The binder covered a largely helical surface of the Staphylococcus aureus UPF0358 protein MW0995, where leucine, methionine and aromatic side chains lay among acidic and other polar groups.

Target sequence: MAKQATMKNAALKQLTKDADEILHLIKVQLDNLTLPSCPLYEEVLDTQMFGLQKEVDFAVKLGLVDREDGKQIMLRLEKELSKLHEAFTLV

Starting nanobody: QLQLVESGGGLVQAGGSMRLSCAASGSIFIYRVGWHRQAPGKQRELVAAIFLSSTNYDDSVKGRFTISRDNTKNTVYLQMNSLKVEDTAVYYCARDEFRRPGEPDYWGQGTQVTVSS

Predicted complex (target, then binder):
């Protein structure tokens, strides 16, 4: 028998897992700054970031995830993307 | 091909407010987007930029202008308050190359902002 708290924990866990997969994509690029730009990489990353934002928004609207927790999920990715952007400006 | 379309420009009295919109034909979620302006006889200058939740402003507009974005609409906004005559310019939206922040690869056609005294 699932409780509402159990559903909230499962939603947050799933969102965190999805975010970690995107984070891996960002870290791979950060570790390989000199590799040629791949248009598919940028398209995939952009689409996945947009998709995750929609997932977070949906979970927050349903009351499964607090608004602050949703912000923190996205912030983790934003910080890593910011590192990538800074690294591009040094190269 | 990404297209950027600015709107919201026009004539406004000094001290007034105006909001510009830049609608993108595709996603710009991971890209740095900037508002630039060009006054008559001057070079185009960066006014404000946004990357994710991070924003930067030219000193001449800090505290008066606010850049923001709505990722679900692929739109970037420039809220301009306390407008001055010297803010008169054509305002352009530009997206930077992902790997070269600060180097726009797509530009809009621009929208005229005229501030009358």
């Amino acid at each position: 028998m699932a409780k509402q708290a159990t559903m909230k924990n499962a939603a947050l866990k799933q969102l965190t897992k999805d975010a970690d997969e995107i984070l891996h994509l960002i870290k791979v690029q950060l570790d390989n700054l000199t590799l040629p730009s791949c248009p598919l990489y940028e398209e995939v990353l952009d689409t996945q970031m947009f998709g995750l934002q929609k997932e977070v928004d949906f979970a927050v609207k349903l009351g499964l995830v607090d608004r602050e927790d949703g912000k923190q999920i996205m912030l983790r990715l934003e910080k890593e993307l910011s590192k990538l952007h800074e690294a591009f400006t040094l190269v | 091909q990404l297209q950027l379309v600015e709107s919201g420009g026009g004539l406004v009295q000094a001290g007034g407010s105006m909001r510009l919109s830049c609608a993108a034909s595709g996603s710009i979620f991971i890209y740095r987007v900037g508002w630039h302006r060009q006054a008559p006889g001057k070079q185009r200058e960066l006014v404000a930029a946004i990357f994710l939740s991070s924003t930067n402003y030219d000193d001449s507009v800090k505290g008066r202008f606010t850049i923001s974005r709505d990722n679900t609409k692929n739109t970037v906004y420039l809220q301009m308050n306390s407008l001055k005559v010297e803010d008169t310019a054509v305002y352009y939206c530009a997206r930077d190359e992902f790997r070269r922040p600060g180097e726009p690869d797509y530009w809009g056609q621009g929208t005229q902002v005229t501030v009358s005294s």

Residues are numbered sequentially along each chain, not by an antibody convention. All structures and binding effects were computed rather than measured, and may be mistaken.

## Variant 1: Arg99Leu

Computed for Arg99Leu: much weaker binding to the target. In the binder's CDR3, Arg99 had hydrogen-bonded to the backbone of target Leu33 and Leu35 and rested against Ser37 and Phe88. A leucine side chain cannot donate such bonds, which may explain why no reliable binding arrangement emerged.

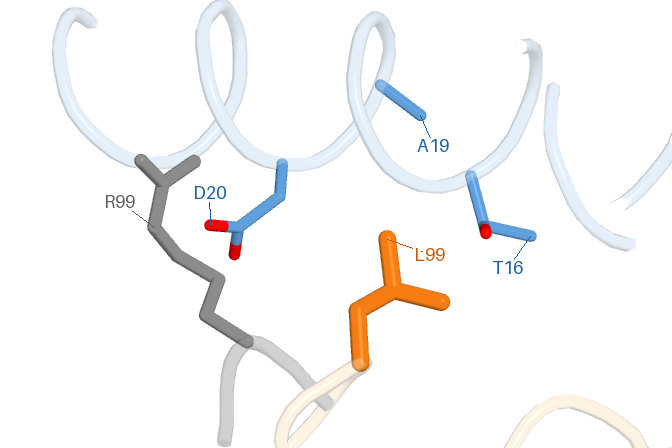
Arg99Leu, with the old binder overlaid on the new pose, the old side chain gray, the new one orange, and target Thr16, Ala19 and Asp20 blue. Each close-up shows one of several predicted models, with close polar atoms joined by dashes; the text goes by what most predictions agree on, which may be fewer bonds.

## Variant 2: Phe51Ile

With the starting design as the baseline, Phe51Ile sharply lowered predicted affinity. This CDR2 ring had lain against target Leu81, Ser82 and His85. With the smaller, branched isoleucine, the binder could not be placed with confidence, perhaps because it depended on that broad contact at this stage.

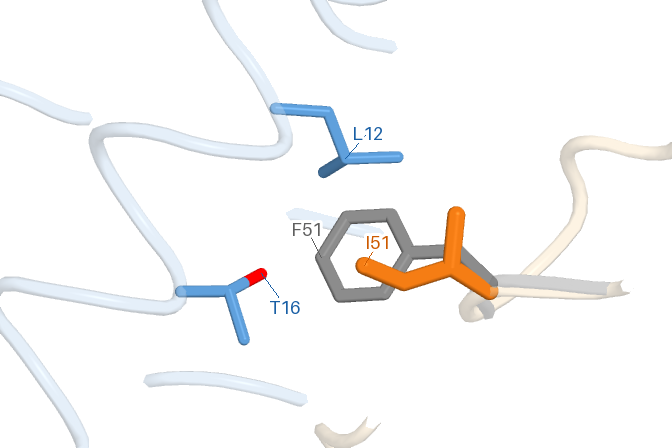
Phe51Ile near target Leu12 and Thr16, with the old binder overlaid on the new pose.

## Variant 3: Ser27Lys/Phe51Ile/Ser54Gly

Here is what Ser27Lys/Phe51Ile/Ser54Gly did to the binder: it raised predicted affinity. In CDR1, Ser27 had hydrogen-bonded to target Asp46; lysine lay along Glu43 and Asp46 and bonded to Thr47, bringing positive charge to an acidic patch. Binder Ile51 touched only target His85, position 54 made no lasting contact before or after, and binder Phe98 gained target Tyr41.

The accompanying replacements apparently offset the isoleucine, though their shares were not separated here. This became the working design.

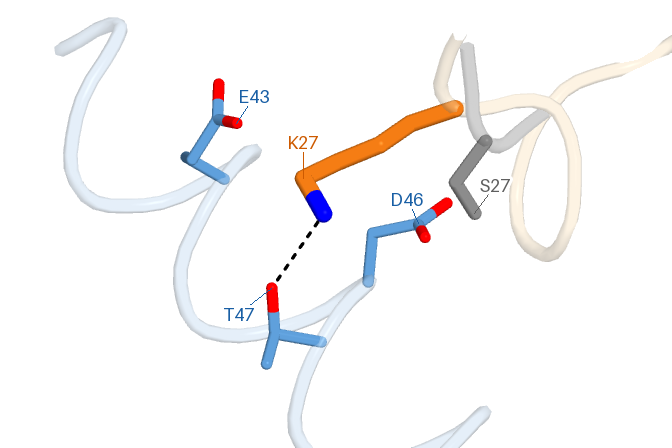
Ser27Lys beside target Glu43, Asp46 and Thr47.

## Variant 4: Ile51Tyr

Computed for Ile51Tyr: slightly tighter binding. Tyrosine kept the contact with target His85 and added a hydrogen bond to it, as did the backbone of binder Phe98. An aromatic ring with a polar tip plausibly suited the histidine, and Tyr51 was carried forward.

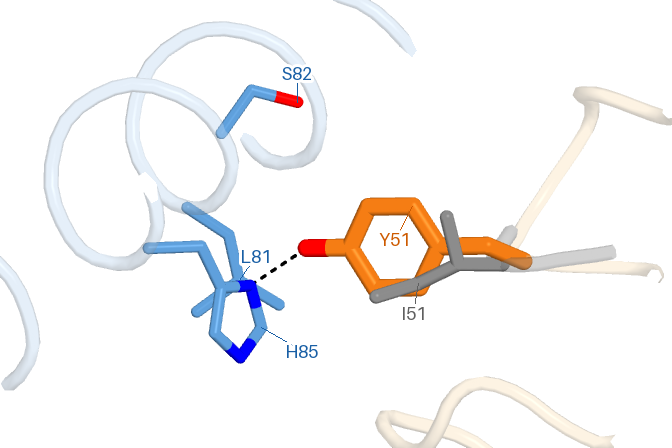
Ile51Tyr beside target Leu81, Ser82 and His85.

## Variant 5: Ile30Trp

Relative to the working design, Ile30Trp greatly lowered predicted affinity. Ile30 of CDR1 had nestled among target Leu45, Asp46, Met49 and Leu81, its backbone bonded to Asp46. Tryptophan gave no dependable pose, possibly because its rings were too bulky for that space.

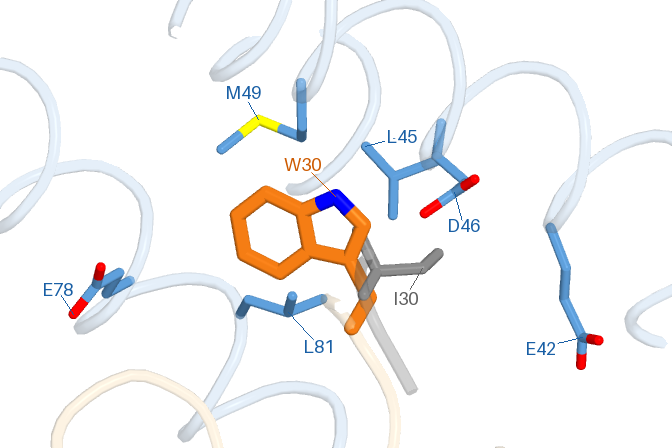
Ile30Trp among target Leu45, Asp46, Met49 and Leu81.

## Variant 6: Lys27Ser/Phe29Tyr/Ser53Gly

The effect of Lys27Ser/Phe29Tyr/Ser53Gly was a large fall in predicted affinity. Ser27 bonded to target Asp46 instead of Thr47. Tyr29 left target Phe50 and Gln53 and bonded to Glu78, while Gly53 exchanged the serine's bonds to Glu78 for a backbone bond to Ser82. With both CDR1 and CDR2 contacts rearranged, no single replacement could be blamed.

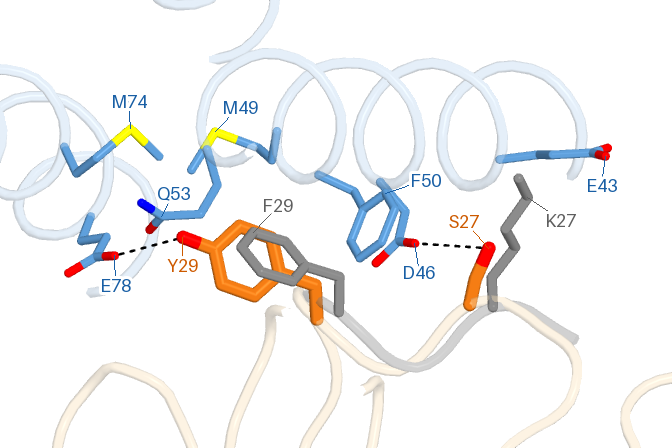
Phe29Tyr and Lys27Ser with target Asp46, Met49, Phe50, Gln53 and Glu78.

## Variant 7: Phe98Leu

Computed for Phe98Leu: slightly weaker binding. The CDR3 ring had touched target Tyr41, Glu42, Leu45, Leu81, Leu84, His85 and Phe88. Leucine retained only Glu42 and the backbone bond to His85. The contacts did not explain so mild a penalty, and Phe98 stayed.

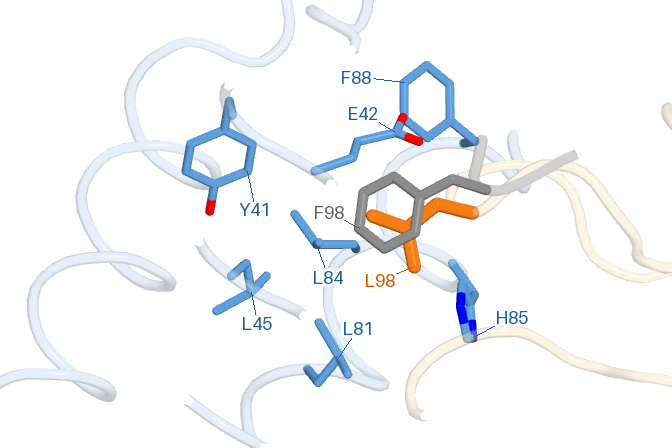
Phe98Leu among target Tyr41, Leu45, Leu81, His85 and Phe88.

## Variant 8: Ile30Asn

Against the working design, Ile30Asn lowered predicted affinity steeply. Asparagine preserved the backbone bond to target Asp46 but lost Leu45, Met49 and Leu81, and binder Tyr31 and Tyr51 lost their hydrogen bonds. Since asparagine is near isoleucine in size, its polarity was the likely mismatch with this hydrophobic patch.

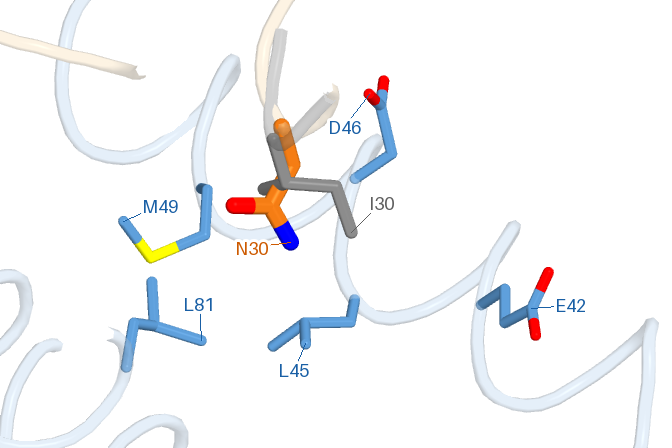
Ile30Asn among target Leu45, Asp46, Met49 and Leu81.

## Variant 9: Lys27Ser/Phe29Leu/Tyr51Leu

Here is what Lys27Ser/Phe29Leu/Tyr51Leu did: it greatly reduced predicted affinity. Position 27 lost its bond to target Thr47, Leu29 kept only target Met49, and Leu51 touched target His85 without bonding. The backbone bonds from binder positions 29 and 30 to Asp46 also vanished, as did those from Ser53 to Glu78. The losses may have compounded one another.

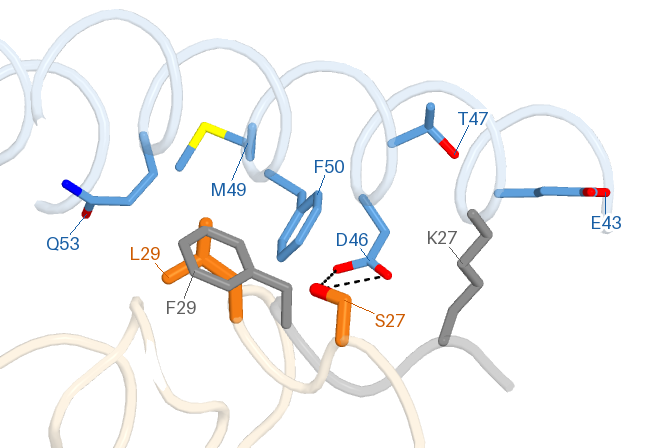
Phe29Leu and Lys27Ser with target Asp46, Thr47, Met49, Phe50 and Gln53.

## Variant 10: Glu97Ser

Computed for Glu97Ser: slightly tighter binding. Neither residue at this CDR3 position touched the target consistently, so contacts offered no explanation. Removing a negative charge may have eased repulsion from the acidic surface. Ser97 joined the working design.

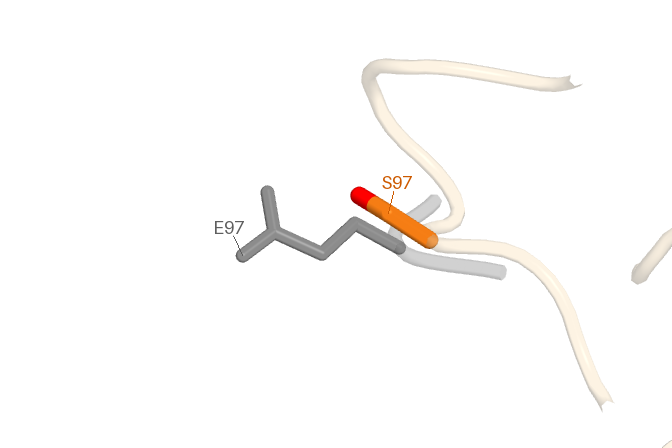
Glu97Ser, with no target residue near enough to be drawn.

## Variant 11: Phe98Ser

With the updated working design as the baseline, Phe98Ser sharply lowered predicted affinity. Serine could hardly replace a ring spanning target Tyr41, Leu45, Leu81 and Phe88, and the binder's placement became uncertain. Lost hydrophobic burial was the probable cause.

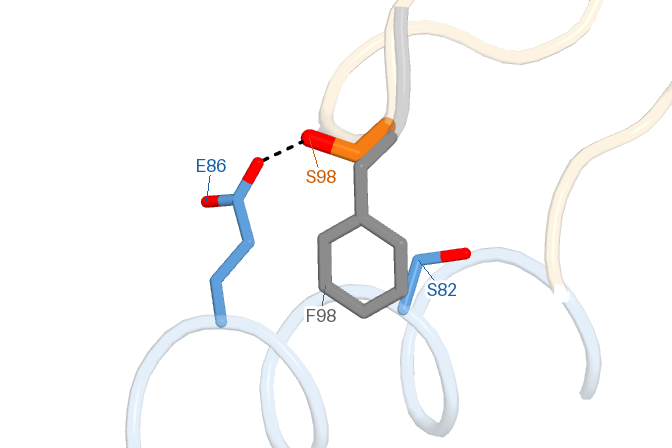
Phe98Ser near target Ser82 and Glu86, with the old binder overlaid on the new pose.

## Variant 12: Lys27Ser

The effect of Lys27Ser alone was to lower predicted affinity. Serine hydrogen-bonded to target Asp46 but gave up Thr47, while binder Arg99 switched its bonding from target Ser37 to the Leu33 and Leu35 backbone. This reversal isolated a contribution from lysine, probably through its reach and charge.

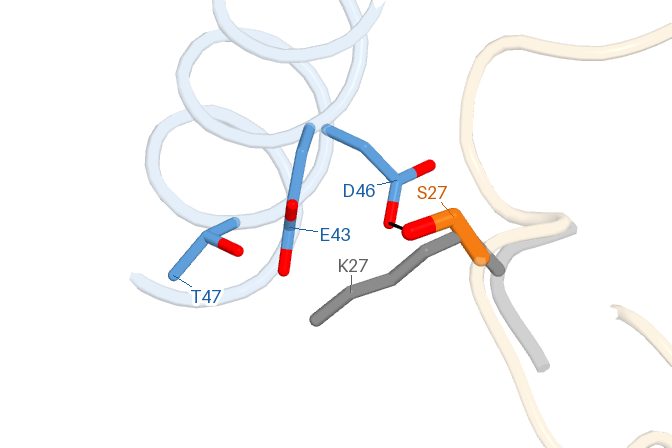
Lys27Ser beside target Glu43, Asp46 and Thr47.

## Variant 13: Leu52Val

Computed for Leu52Val: weaker binding. In CDR2, leucine had touched only target Glu78; valine added Leu81 and Ser82, with a backbone bond to the latter. However, binder Tyr51 lost target His85, and the Ser53 side chain lost its bond to Glu78. The local gain seemed to come at its neighbours' expense.

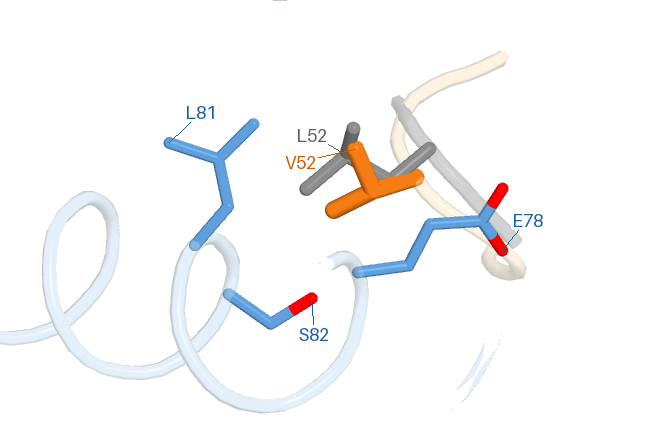
Leu52Val beside target Glu78, Leu81 and Ser82.

## Variant 14: Lys27Ser/Ser53Gly/Phe98Leu

Compared with the working design, Lys27Ser/Ser53Gly/Phe98Leu greatly lowered predicted affinity. It removed the side chains that bonded to target Thr47 and Glu78, along with the ring on the hydrophobic patch. No trustworthy pose resulted, perhaps because all three binding loops lost support together.

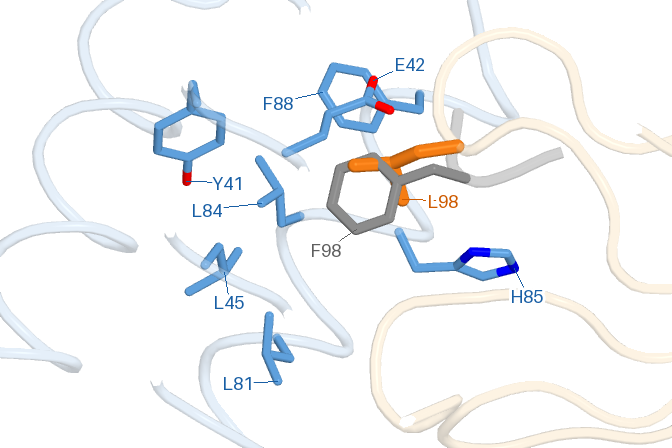
Phe98Leu in the combined variant, with target Tyr41, Leu45, Leu81 and Phe88.

## Variant 15: Phe29Tyr

Here is what Phe29Tyr did by itself: it lowered predicted affinity. Tyrosine kept target Met49, Phe50 and the backbone bond to Asp46, and hydrogen-bonded to Gln53 where phenylalanine had simply touched it. These contacts did not explain the loss, though stripping water from the hydroxyl may have cost more than the bond returned.

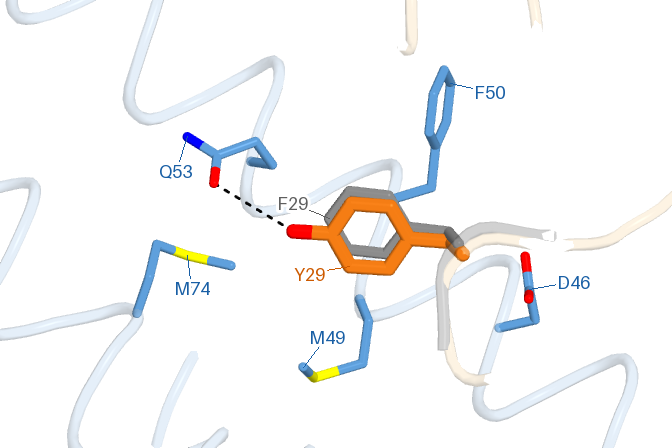
Phe29Tyr beside target Asp46, Met49, Phe50 and Gln53.

## Variant 16: Phe98Leu beside Ser97

Computed for Phe98Leu, now next to Ser97: much weaker binding. Leucine touched only target Glu42 and Leu84, without the backbone bond to His85 that it had kept earlier. Binder Tyr51 and Ser53 also lost hydrogen bonds. The cost of removing the ring thus appeared to depend on the neighbouring sequence.

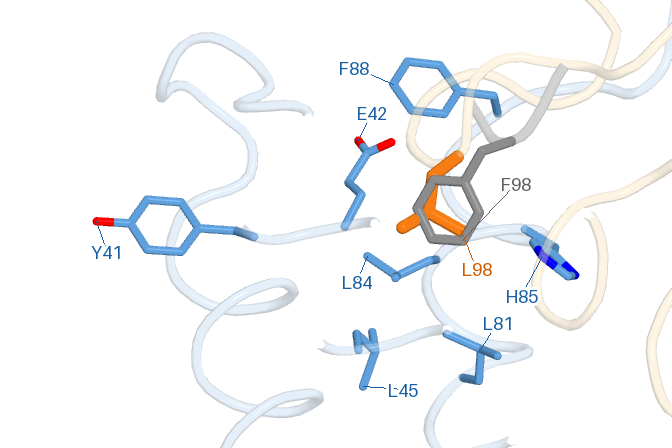
Phe98Leu among target Glu42, Leu84, His85 and Phe88.

## The resulting design

The best design was variant 10, carrying Ser27Lys/Phe51Tyr/Ser54Gly/Glu97Ser, and it was predicted to bind far better than the starting nanobody.

Final sequence: QLQLVESGGGLVQAGGSMRLSCAASGKIFIYRVGWHRQAPGKQRELVAAIYLSGTNYDDSVKGRFTISRDNTKNTVYLQMNSLKVEDTAVYYCARDSFRRPGEPDYWGQGTQVTVSS

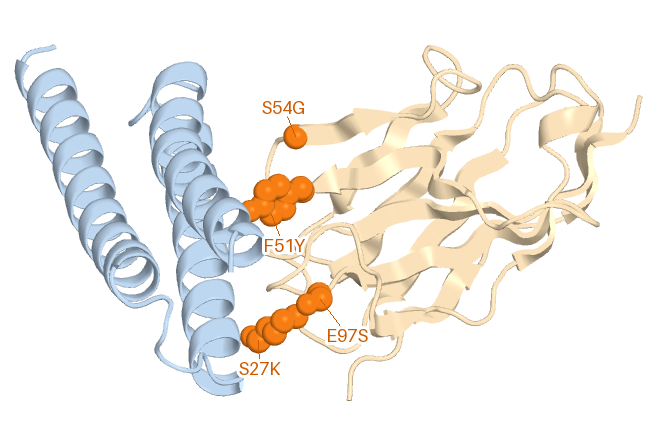
The whole final complex, with the target pale blue, the binder pale orange and side chains differing from the start as orange spheres.

The predictions favored a closely fitted hydrophobic centre on the binder: Phe29 against target Met49 and Phe50, Ile30 against Leu45, Met49 and Leu81, and Phe98 spanning Tyr41, the same leucines and Phe88. Around it they favored polar partners: a long, positive Lys27 by target Asp46 and Thr47, Tyr51 bonding to His85, and Arg99 reaching the loop around Ser37. Binder Leu52 and Ser53 met target Glu78, although Ser53 was never tested alone.

They disfavored bulk or polarity at binder position 30, smaller side chains at 98, a hydroxyl on ring 29, valine at 52, leucine at 99 and, mildly, glutamate at 97.